Sequence variants of a nanobody against deoxycytidylate deaminase

Target, deoxycytidylate deaminase: MLSQTYMQIAYLIAKNSKCVSWKVGALIEKDGRIISTGFNGTPAGQVNCSCHAHKSGWLDDDGKMIPEKRPEHSAWSQKNEIHAELNAILFAARNGVSIEGASMWCTASPCPDCAKAIANSGIKHLYYCDTYDRNGGRDWADILDKADITVTRIPKALLTDLKGIDNG

Starting nanobody, numbered sequentially along the chain: ELQLVESGGGLVQAGGSLTVSCAASGDDFSSYTMGWSRQAPGKERELVADIDSSGSIYYADTVKGRFTISRDNAKNTLYLQMNSLKPEDTAMYYCAATRYEWWEVLDEHWGQGTQVTVSG

Folding the sequences together gives this model.
């Protein structure tokens, strides 16, 4: 019950992302309380992904990524955007909130770099929903397993409270 | 249109094993999240296991360690291997295929079900 509730909250947090490709949301929970949140995006005060994509000509008239422009977007995003997981960890750190022994709920499986950050953060359990397999492989899962972090997938079929909520 | 037909149900003794299968006809099987749900008399339907298009798997706690879900995209077939069966596993087992855009269901297909009965 709480697992499904927190994952659905993470999806609502993800709606705040301005990324034109993947919108990812994360939260950190300890002792039944949400103690941090994050979504993917550029650092505060910098040009967001949607504005940059418009200026760069990466979007068609419907606002969708032009397929031939996707490599440019990926290179820009890798350089300029911070992942939801890392933003959630950093928000806790900035506010002096310990996440030792906490659980993380992320709408997508982490990339290997975020998995390394999670492995050393004190988080003990990762919940994810979407499998983000852009470059293939399960390196993120191996990293977390070696750190004795439990990983649990939450299937979308259990996210019943999101029915009828506009996902745009 | 994707159509789903379950098979392999039957009567089995407690502690035994059984494999149920779901054959899909139609295009795009590999793009679906495939799952098994069950409904016992007087109970609500519950998700037992699913496997998404990337091969990532979920099991309900009540079956974890005893059941194995798998898919064969070349044969358009979903499987559920059930070991160490208990009387409480007695239910109608349904195959489902679902595609999502983010959290929204784009389309969903269900089979007619196959009965599994575990006698003690």
């Amino acid at each position: 019950m709480l697992s499904q509730t927190y994952m659905q909250i993470a999806y609502l947090i993800a709606k705040n992302s301005k990324c034109v490709s993947w919108k990812v949301g994360a939260l950190i929970e300890k002792d039944g309380r949400i103690i941090s949140t994050g979504f993917n995006g550029t650092p505060a005060g910098q040009v967001n992904c949607s504005c940059h994509a418009h200026k760069s000509g990466w979007l068609d008239d419907d606002g969708k990524m032009i397929p031939e422009k996707r490599p440019e977007h990926s290179a820009w995003s890798q350089k300029n955007e911070i992942h939801a997981e890392l933003n959630a960890i950093l928000f806790a750190a900035r506010n002096g909130v310990s996440i030792e022994g906490a659980s993380m709920w992320c709408t997508a499986s982490p990339c290997p770099d975020c998995a390394k950050a999670i492995a050393n953060s004190g988080i003990k359990h990762l919940y994810y929903c979407d499998t983000y397999d852009r470059n293939g492989g399960r390196d993120w899962a191996d990293i977390l397993d070696k750190a004795d972090i439990t990983v649990t997938r939450i299937p979308k079929a259990l996210l019943t409270d999101l029915k009828g909520i506009d996902n745009g | 249109e994707l159509q789903l037909v379950e098979s392999g149900g039957g009567l089995v003794q407690a502690g035994g094993s059984l494999t149920v299968s779901c054959a899909a006809s139609g295009d795009d099987f590999s793009s679906y999240t495939m799952g098994w749900s069950r409904q016992a008399p007087g109970k609500e339907r519950e998700l037992v296991a699913d496997i998404d298009s990337s091969g990532s798997i979920y099991y309900a706690d009540t079956v974890k360690g005893r059941f194995t879900i798998s898919r064969d995209n070349a044969k358009n077939t979903l499987y559920l291997q059930m070991n160490s069966l208990k009387p409480e596993d007695t239910a109608m087992y349904y195959c489902a295929a679902t595609r999502y855009e983010w959290w929204e269901v784009l389309d969903e297909h269900w089979g007619q079900g196959t009965q599994v009965t575990v006698s003690g």

All structures and binding outcomes here are computed predictions, not measurements.

Design 1. Problem: Assess whether W103H damages binding, taking the starting nanobody as the baseline. Solution: It does; predicted binding suffers badly. In CDR3, Trp103 lies against the target's Tyr11, Lys15, Leu162, Ile165 and Asn167 and hydrogen-bonds to the Leu162 backbone. The variant cannot be placed reliably, perhaps because polar histidine suits this largely hydrophobic patch poorly.

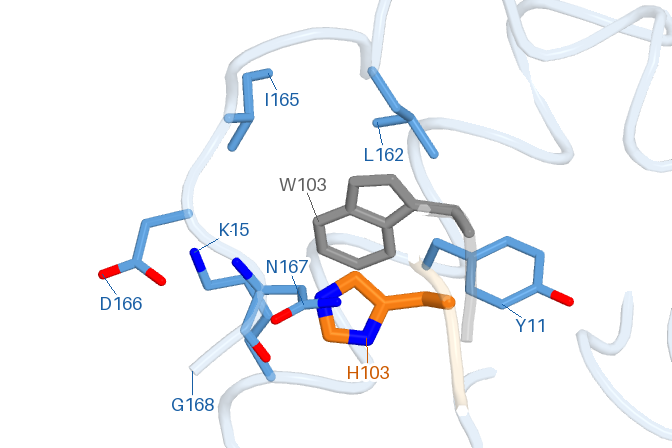
W103H overlaid on the baseline pose, with the old side chain gray, the new one orange, and target residues including Tyr11, Lys15 and Leu162 blue. Only one of the repeated predictions is pictured each time, with dashes for its possible hydrogen bonds; some don't hold up in repeat predictions, and the text doesn't count them.

Design 2. Problem: Does E104G improve binding to the target? Solution: No, it makes predicted binding much worse. Glu104 in CDR3 touches only the target's Asn167, yet no dependable complex emerges without it. That contact hardly explains so large a loss; glycine may make the loop too flexible.

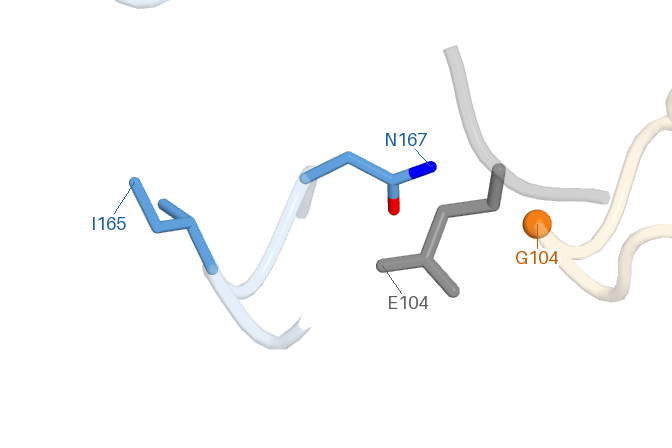
E104G on the baseline pose, beside target Ile165 and Asn167.

Design 3. Problem: Say whether D52K hurts or helps binding. Solution: It hurts severely in the prediction. Asp52 in CDR2 forms a salt bridge with the target's Arg153 and a hydrogen bond with its Thr131. Lysine would put a positive charge beside the arginine, which probably explains why the variant finds no convincing position.

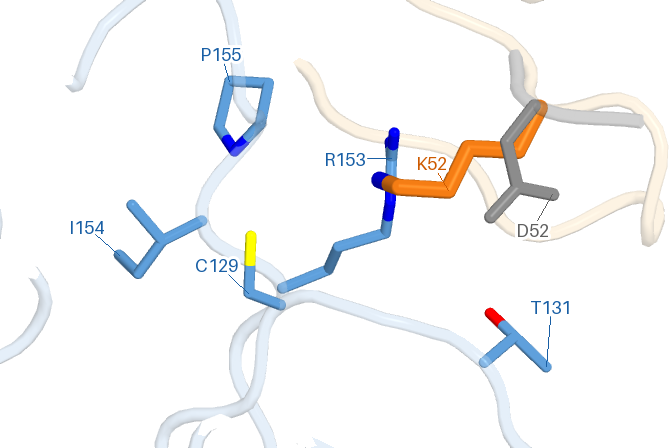
D52K on the baseline pose, near target Thr131 and Arg153.

Design 4. Problem: Give a verdict on D50W: tighter, looser, or same binding? Solution: Far looser, as modelled, with no trustworthy arrangement of the pair. Asp50 in CDR2 also forms a salt bridge with target Arg153. Tryptophan removes the charge and adds a bulky ring that may not fit.

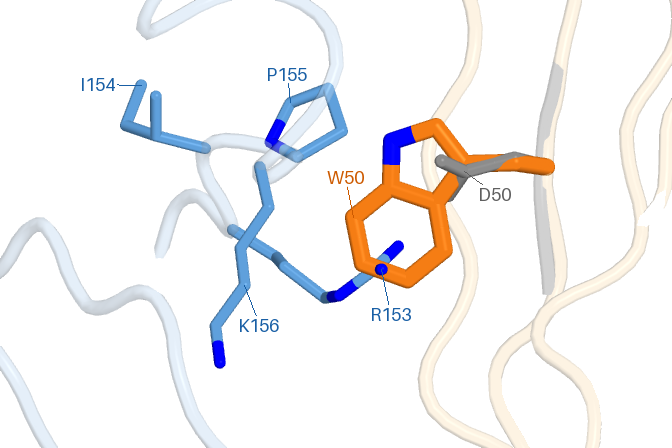
D50W on the baseline pose, near target Arg153 and Pro155.

Design 5. Problem: If I introduce S56N, does binding go down? Solution: No, predicted binding holds steady. Like serine, asparagine at this CDR2 position hydrogen-bonds to target Thr131 and keeps the backbone bond with target Arg153. The binder's Ser54 loses contact with that threonine at little apparent cost. The baseline keeps Ser56.

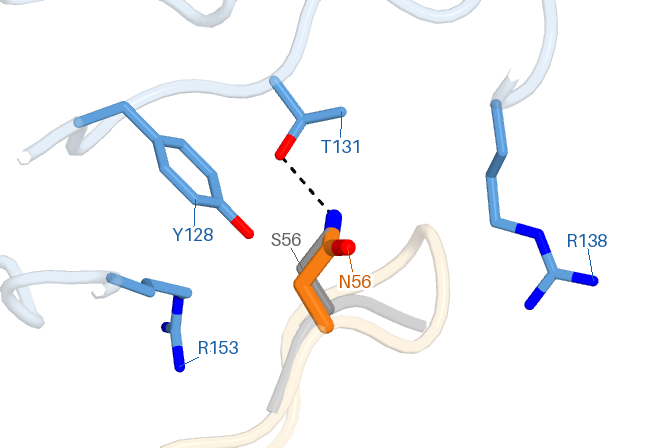
S56N with target Thr131 and Arg153.

Design 6. Problem: Is the S56G variant expected to keep, gain or lose binding? Solution: It is expected to gain binding. Glycine gives up serine's hydrogen bond to target Thr131 but retains the backbone bond with target Arg153. These contacts do not explain the gain, though glycine may let CDR2 turn with less strain. S56G enters the baseline.

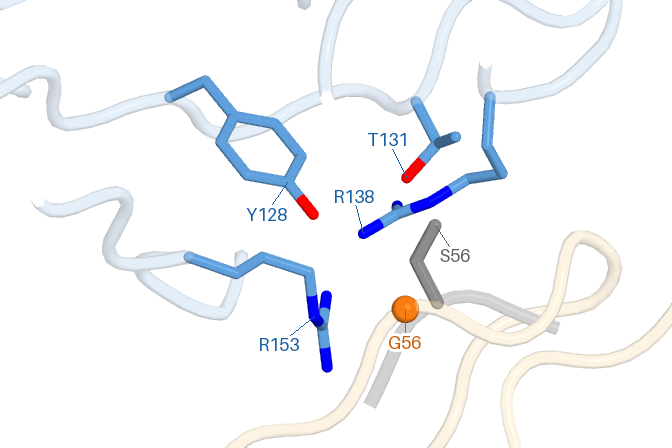
S56G with target Tyr128, Thr131 and Arg153.

Design 7. Problem: Assess whether D50Y damages binding to the target. Solution: It does; computed binding falls sharply, and the nanobody's placement becomes uncertain. Like tryptophan, tyrosine trades the salt bridge to target Arg153 for a large neutral ring. Its hydroxyl is apparently no substitute for a carboxylate.

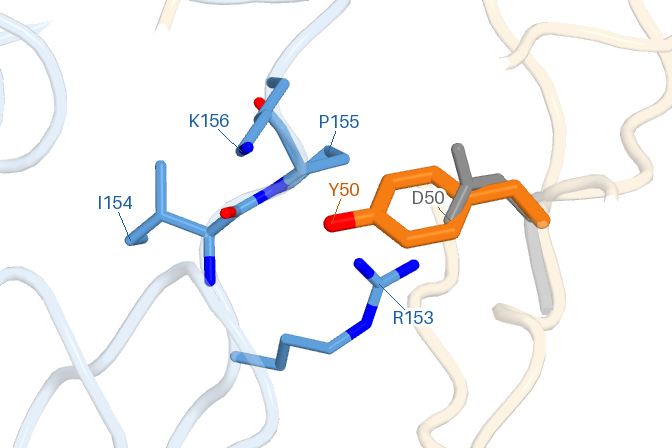
D50Y on the baseline pose, beside target Arg153 and Pro155.

Design 8. Problem: Does D52Y improve binding? Solution: No, predicted binding is much worse, and no reliable complex is found. An aromatic ring can stack against arginine, but here that possibility does not seem to make up for Asp52's bonds to the target's Arg153 and Thr131.

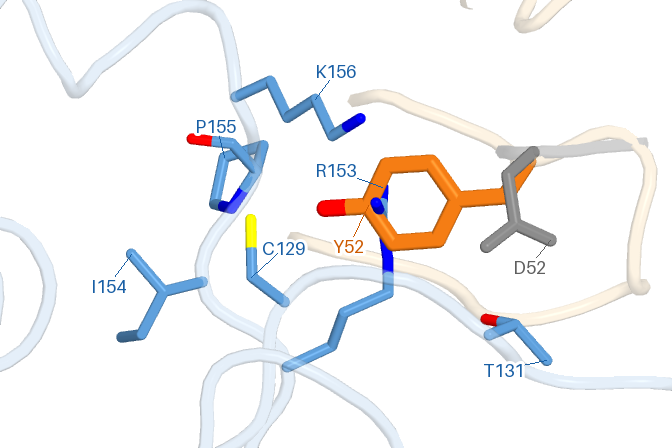
D52Y on the baseline pose, beside target Thr131 and Arg153.

Design 9. Problem: Say whether S54G+E101D hurts or helps binding. Solution: It helps, by prediction. In CDR2, Ser54 rests against target Thr131 and, in this baseline, hydrogen-bonds to target Asp133, whereas glycine only grazes the threonine. In CDR3, Glu101 scarcely reaches target Asn167, while Asp101 makes a backbone hydrogen bond with it. The binder's Asp52 also gains a bond to the target's Thr131 backbone. Smaller side chains may let the loops settle better, but neither replacement can be credited alone. Both are carried forward.

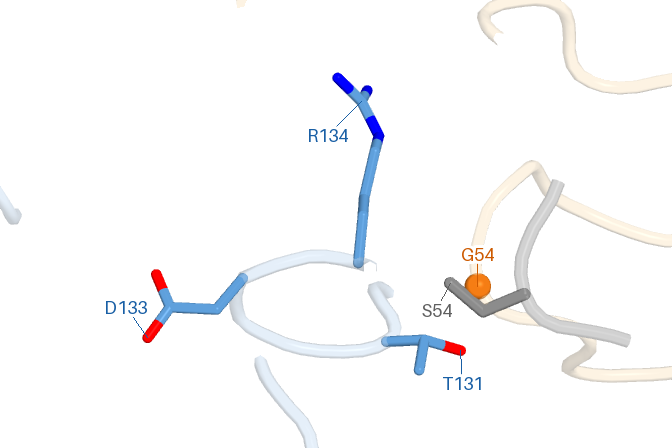
S54G with target Thr131, Asp133 and Arg134.

Design 10. Problem: Give a verdict on D50I+Y100V: tighter, looser, or the same? Solution: Much looser in the prediction, with no credible bound position. Isoleucine cannot form Asp50's salt bridge with target Arg153, and valine removes the CDR3 ring that lies against target Lys156. The earlier replacements of Asp50 suggest that losing it could suffice, but the two effects cannot be separated here.

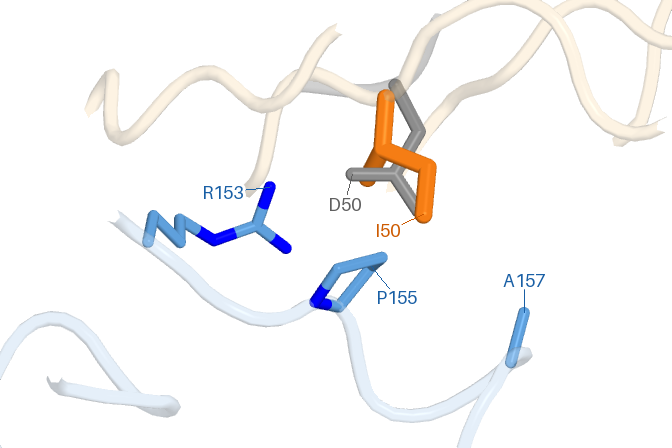
D50I on the baseline pose, near target Arg153, Pro155 and Ala157.

Design 11. Problem: If I introduce W103L, does binding go down? Solution: No, predicted binding goes up. Trp103's hydrogen bonds to the backbone of target Leu162 and Ile165 disappear, and leucine nestles against the target's Tyr11, Lys156 and Leu159. The binder's neighbouring Trp102 trades contacts with target Ala14 and Lys23 for Leu12 and Leu162, and gains a hydrogen bond to the Tyr11 backbone. Together with the histidine result, this suggests that a smaller residue works here if it is hydrophobic. W103L joins the baseline.

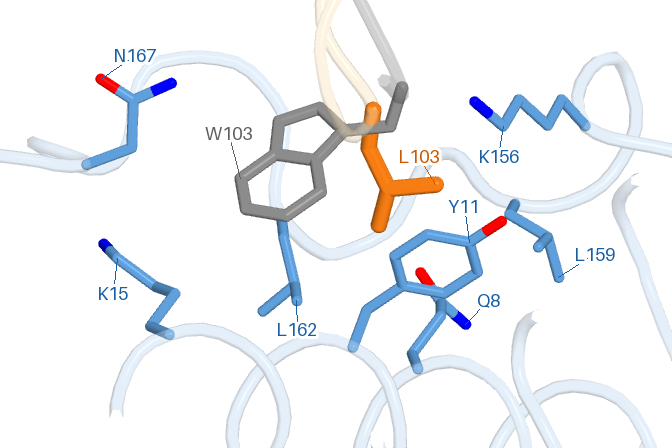
W103L with target Tyr11, Lys156, Leu159 and Leu162.

Design 12. Problem: Is Y58L expected to keep, gain or lose binding? Solution: A large loss is expected. Tyr58 in CDR2 covers the target's Pro155 and Leu158, while leucine reaches only the proline. The binder's framework residue Leu47 also loses contact with both. Hydrophobic character alone seems insufficient where a broad ring spans the patch.

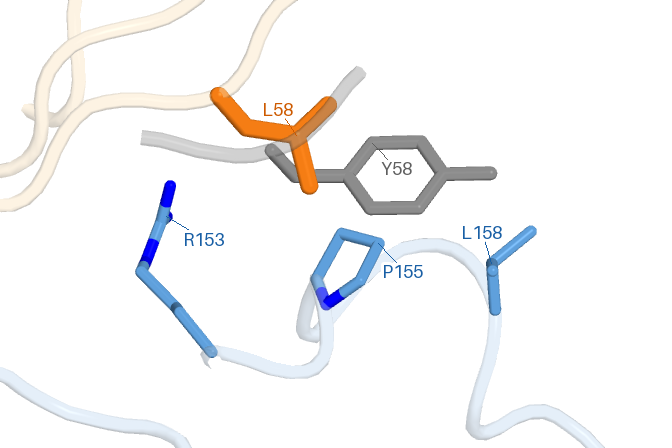
Y58L with target Pro155 and Leu158.

Design 13. Problem: Assess whether Y58W damages binding. Solution: It doesn't; modelled binding is stable. Tryptophan still covers target Pro155 and Leu158, supporting the idea that an aromatic face matters here. The binder's Asp50 adds a backbone hydrogen bond with target Arg153 and a contact with Pro155, without evident benefit. Tyr58 stays in the baseline.

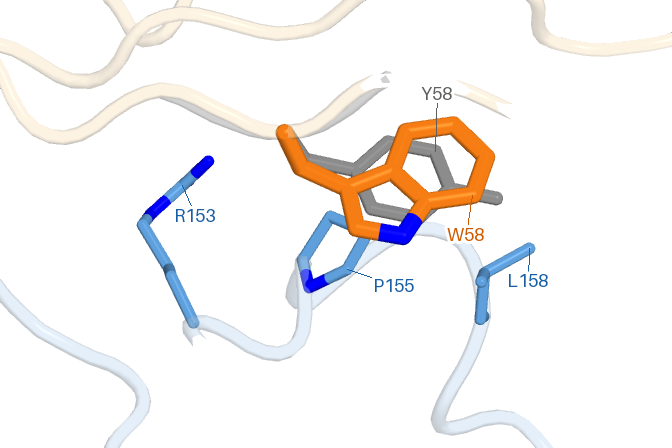
Y58W with target Arg153, Pro155 and Leu158.

Design 14. Problem: Does D52I improve binding to the target? Solution: No, it makes computed binding far worse. Isoleucine still touches the target's Thr131 and Arg153, but aspartate's hydrogen bonds and salt bridge vanish. The binder's Gly56 loses its backbone bond with that threonine, and its Trp102 loses the bond to target Tyr11 and the contact with Leu12. A new backbone bond between binder Asp50 and the arginine does not compensate. Position 52 appears to need charge and hydrogen bonding as well as fit.

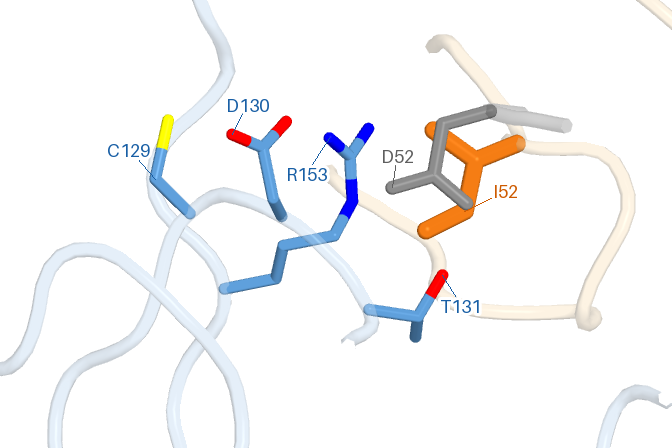
D52I with target Thr131 and Arg153.

Design 15. Problem: Say whether Y100Q hurts or helps. Solution: It hurts predicted binding greatly. Glutamine keeps Tyr100's contact with target Lys156 but not its hydrogen bond to the backbone of target Ala157. Elsewhere, binder Trp102 loses contact with target Leu12 and Leu162, and binder Asp52 sits less snugly against target Thr131. The rigid ring may help brace the wider interface.

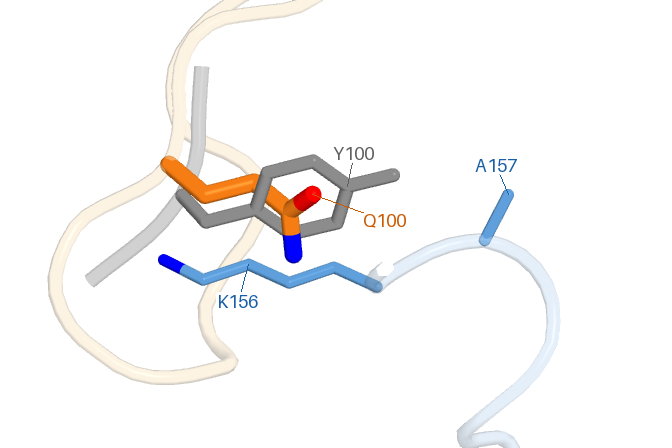
Y100Q with target Lys156 and Ala157.

Design 16. Problem: Give a verdict on D52T+Y58L: tighter, looser, or the same? Solution: Far looser, as computed, with no dependable placement. Threonine lacks Asp52's charge for target Arg153, and leucine lacks Tyr58's ring for target Pro155 and Leu158. Y58L is costly even alone, so threonine's share of the loss is unknown.

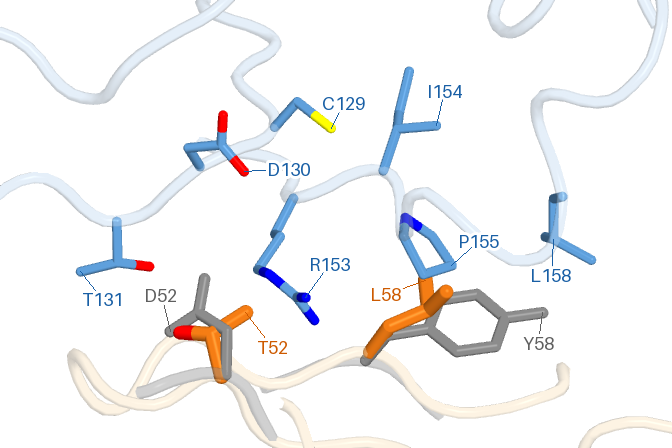
D52T+Y58L on the baseline pose, with target Thr131, Arg153, Pro155 and Leu158.

Design 17. Problem: If I introduce G54N, does binding go down? Solution: No, it is predicted to hold steady. Where glycine merely brushes target Thr131, asparagine hydrogen-bonds to its backbone and lies against both it and target Arg134. Binder Asp50 gains contact with target Pro155, while binder Asp52 loses its close fit against the threonine. These shifts may cancel out, and the baseline keeps Gly54.

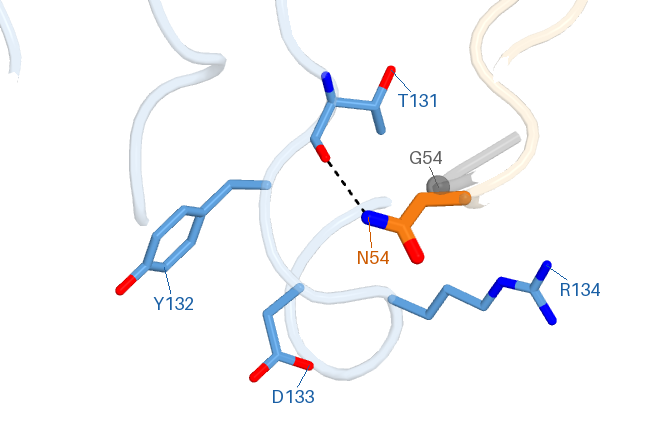
G54N with target Thr131 and Arg134.

The best overall is design 11, which carries S54G+S56G+E101D+W103L. Its interface is modelled with confidence, and its predicted binding is far better than that of the starting nanobody.

Its sequence: ELQLVESGGGLVQAGGSLTVSCAASGDDFSSYTMGWSRQAPGKERELVADIDSGGGIYYADTVKGRFTISRDNAKNTLYLQMNSLKPEDTAMYYCAATRYDWLEVLDEHWGQGTQVTVSG

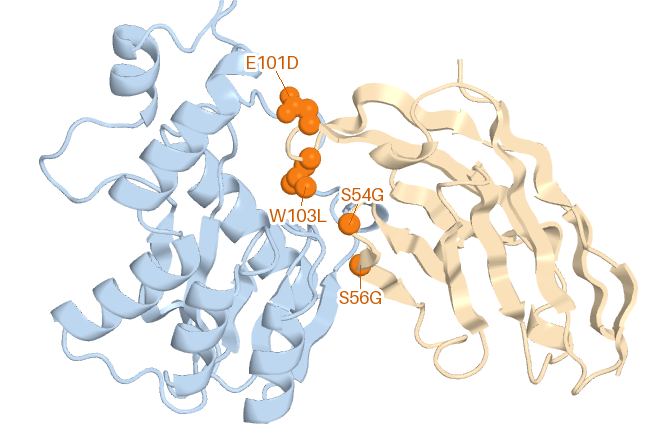
The whole final complex, with the target pale blue, the binder pale orange, and side chains that differ from the start as orange spheres.

The predictions favor a binder that meets the target's Arg153 with aspartates at positions 50 and 52, the latter also hydrogen-bonding to target Thr131. They favor an aromatic residue at binder position 58, tyrosine or tryptophan, which joins Leu47 in covering the target's Pro155 and Leu158. Glycine is preferred at binder position 56, while position 54 accepts glycine or asparagine.

In CDR3, the predictions favor Tyr100 against target Lys156 and Ala157, with Trp102 and a compact hydrophobic Leu103 on the surface around target Tyr11. The binder's Asp101 is supported only in combination with Gly54. The replacements to avoid are those that remove the negative charge at 50 or 52, take the ring from 58 or 100, or put histidine at 103 or glycine at 104.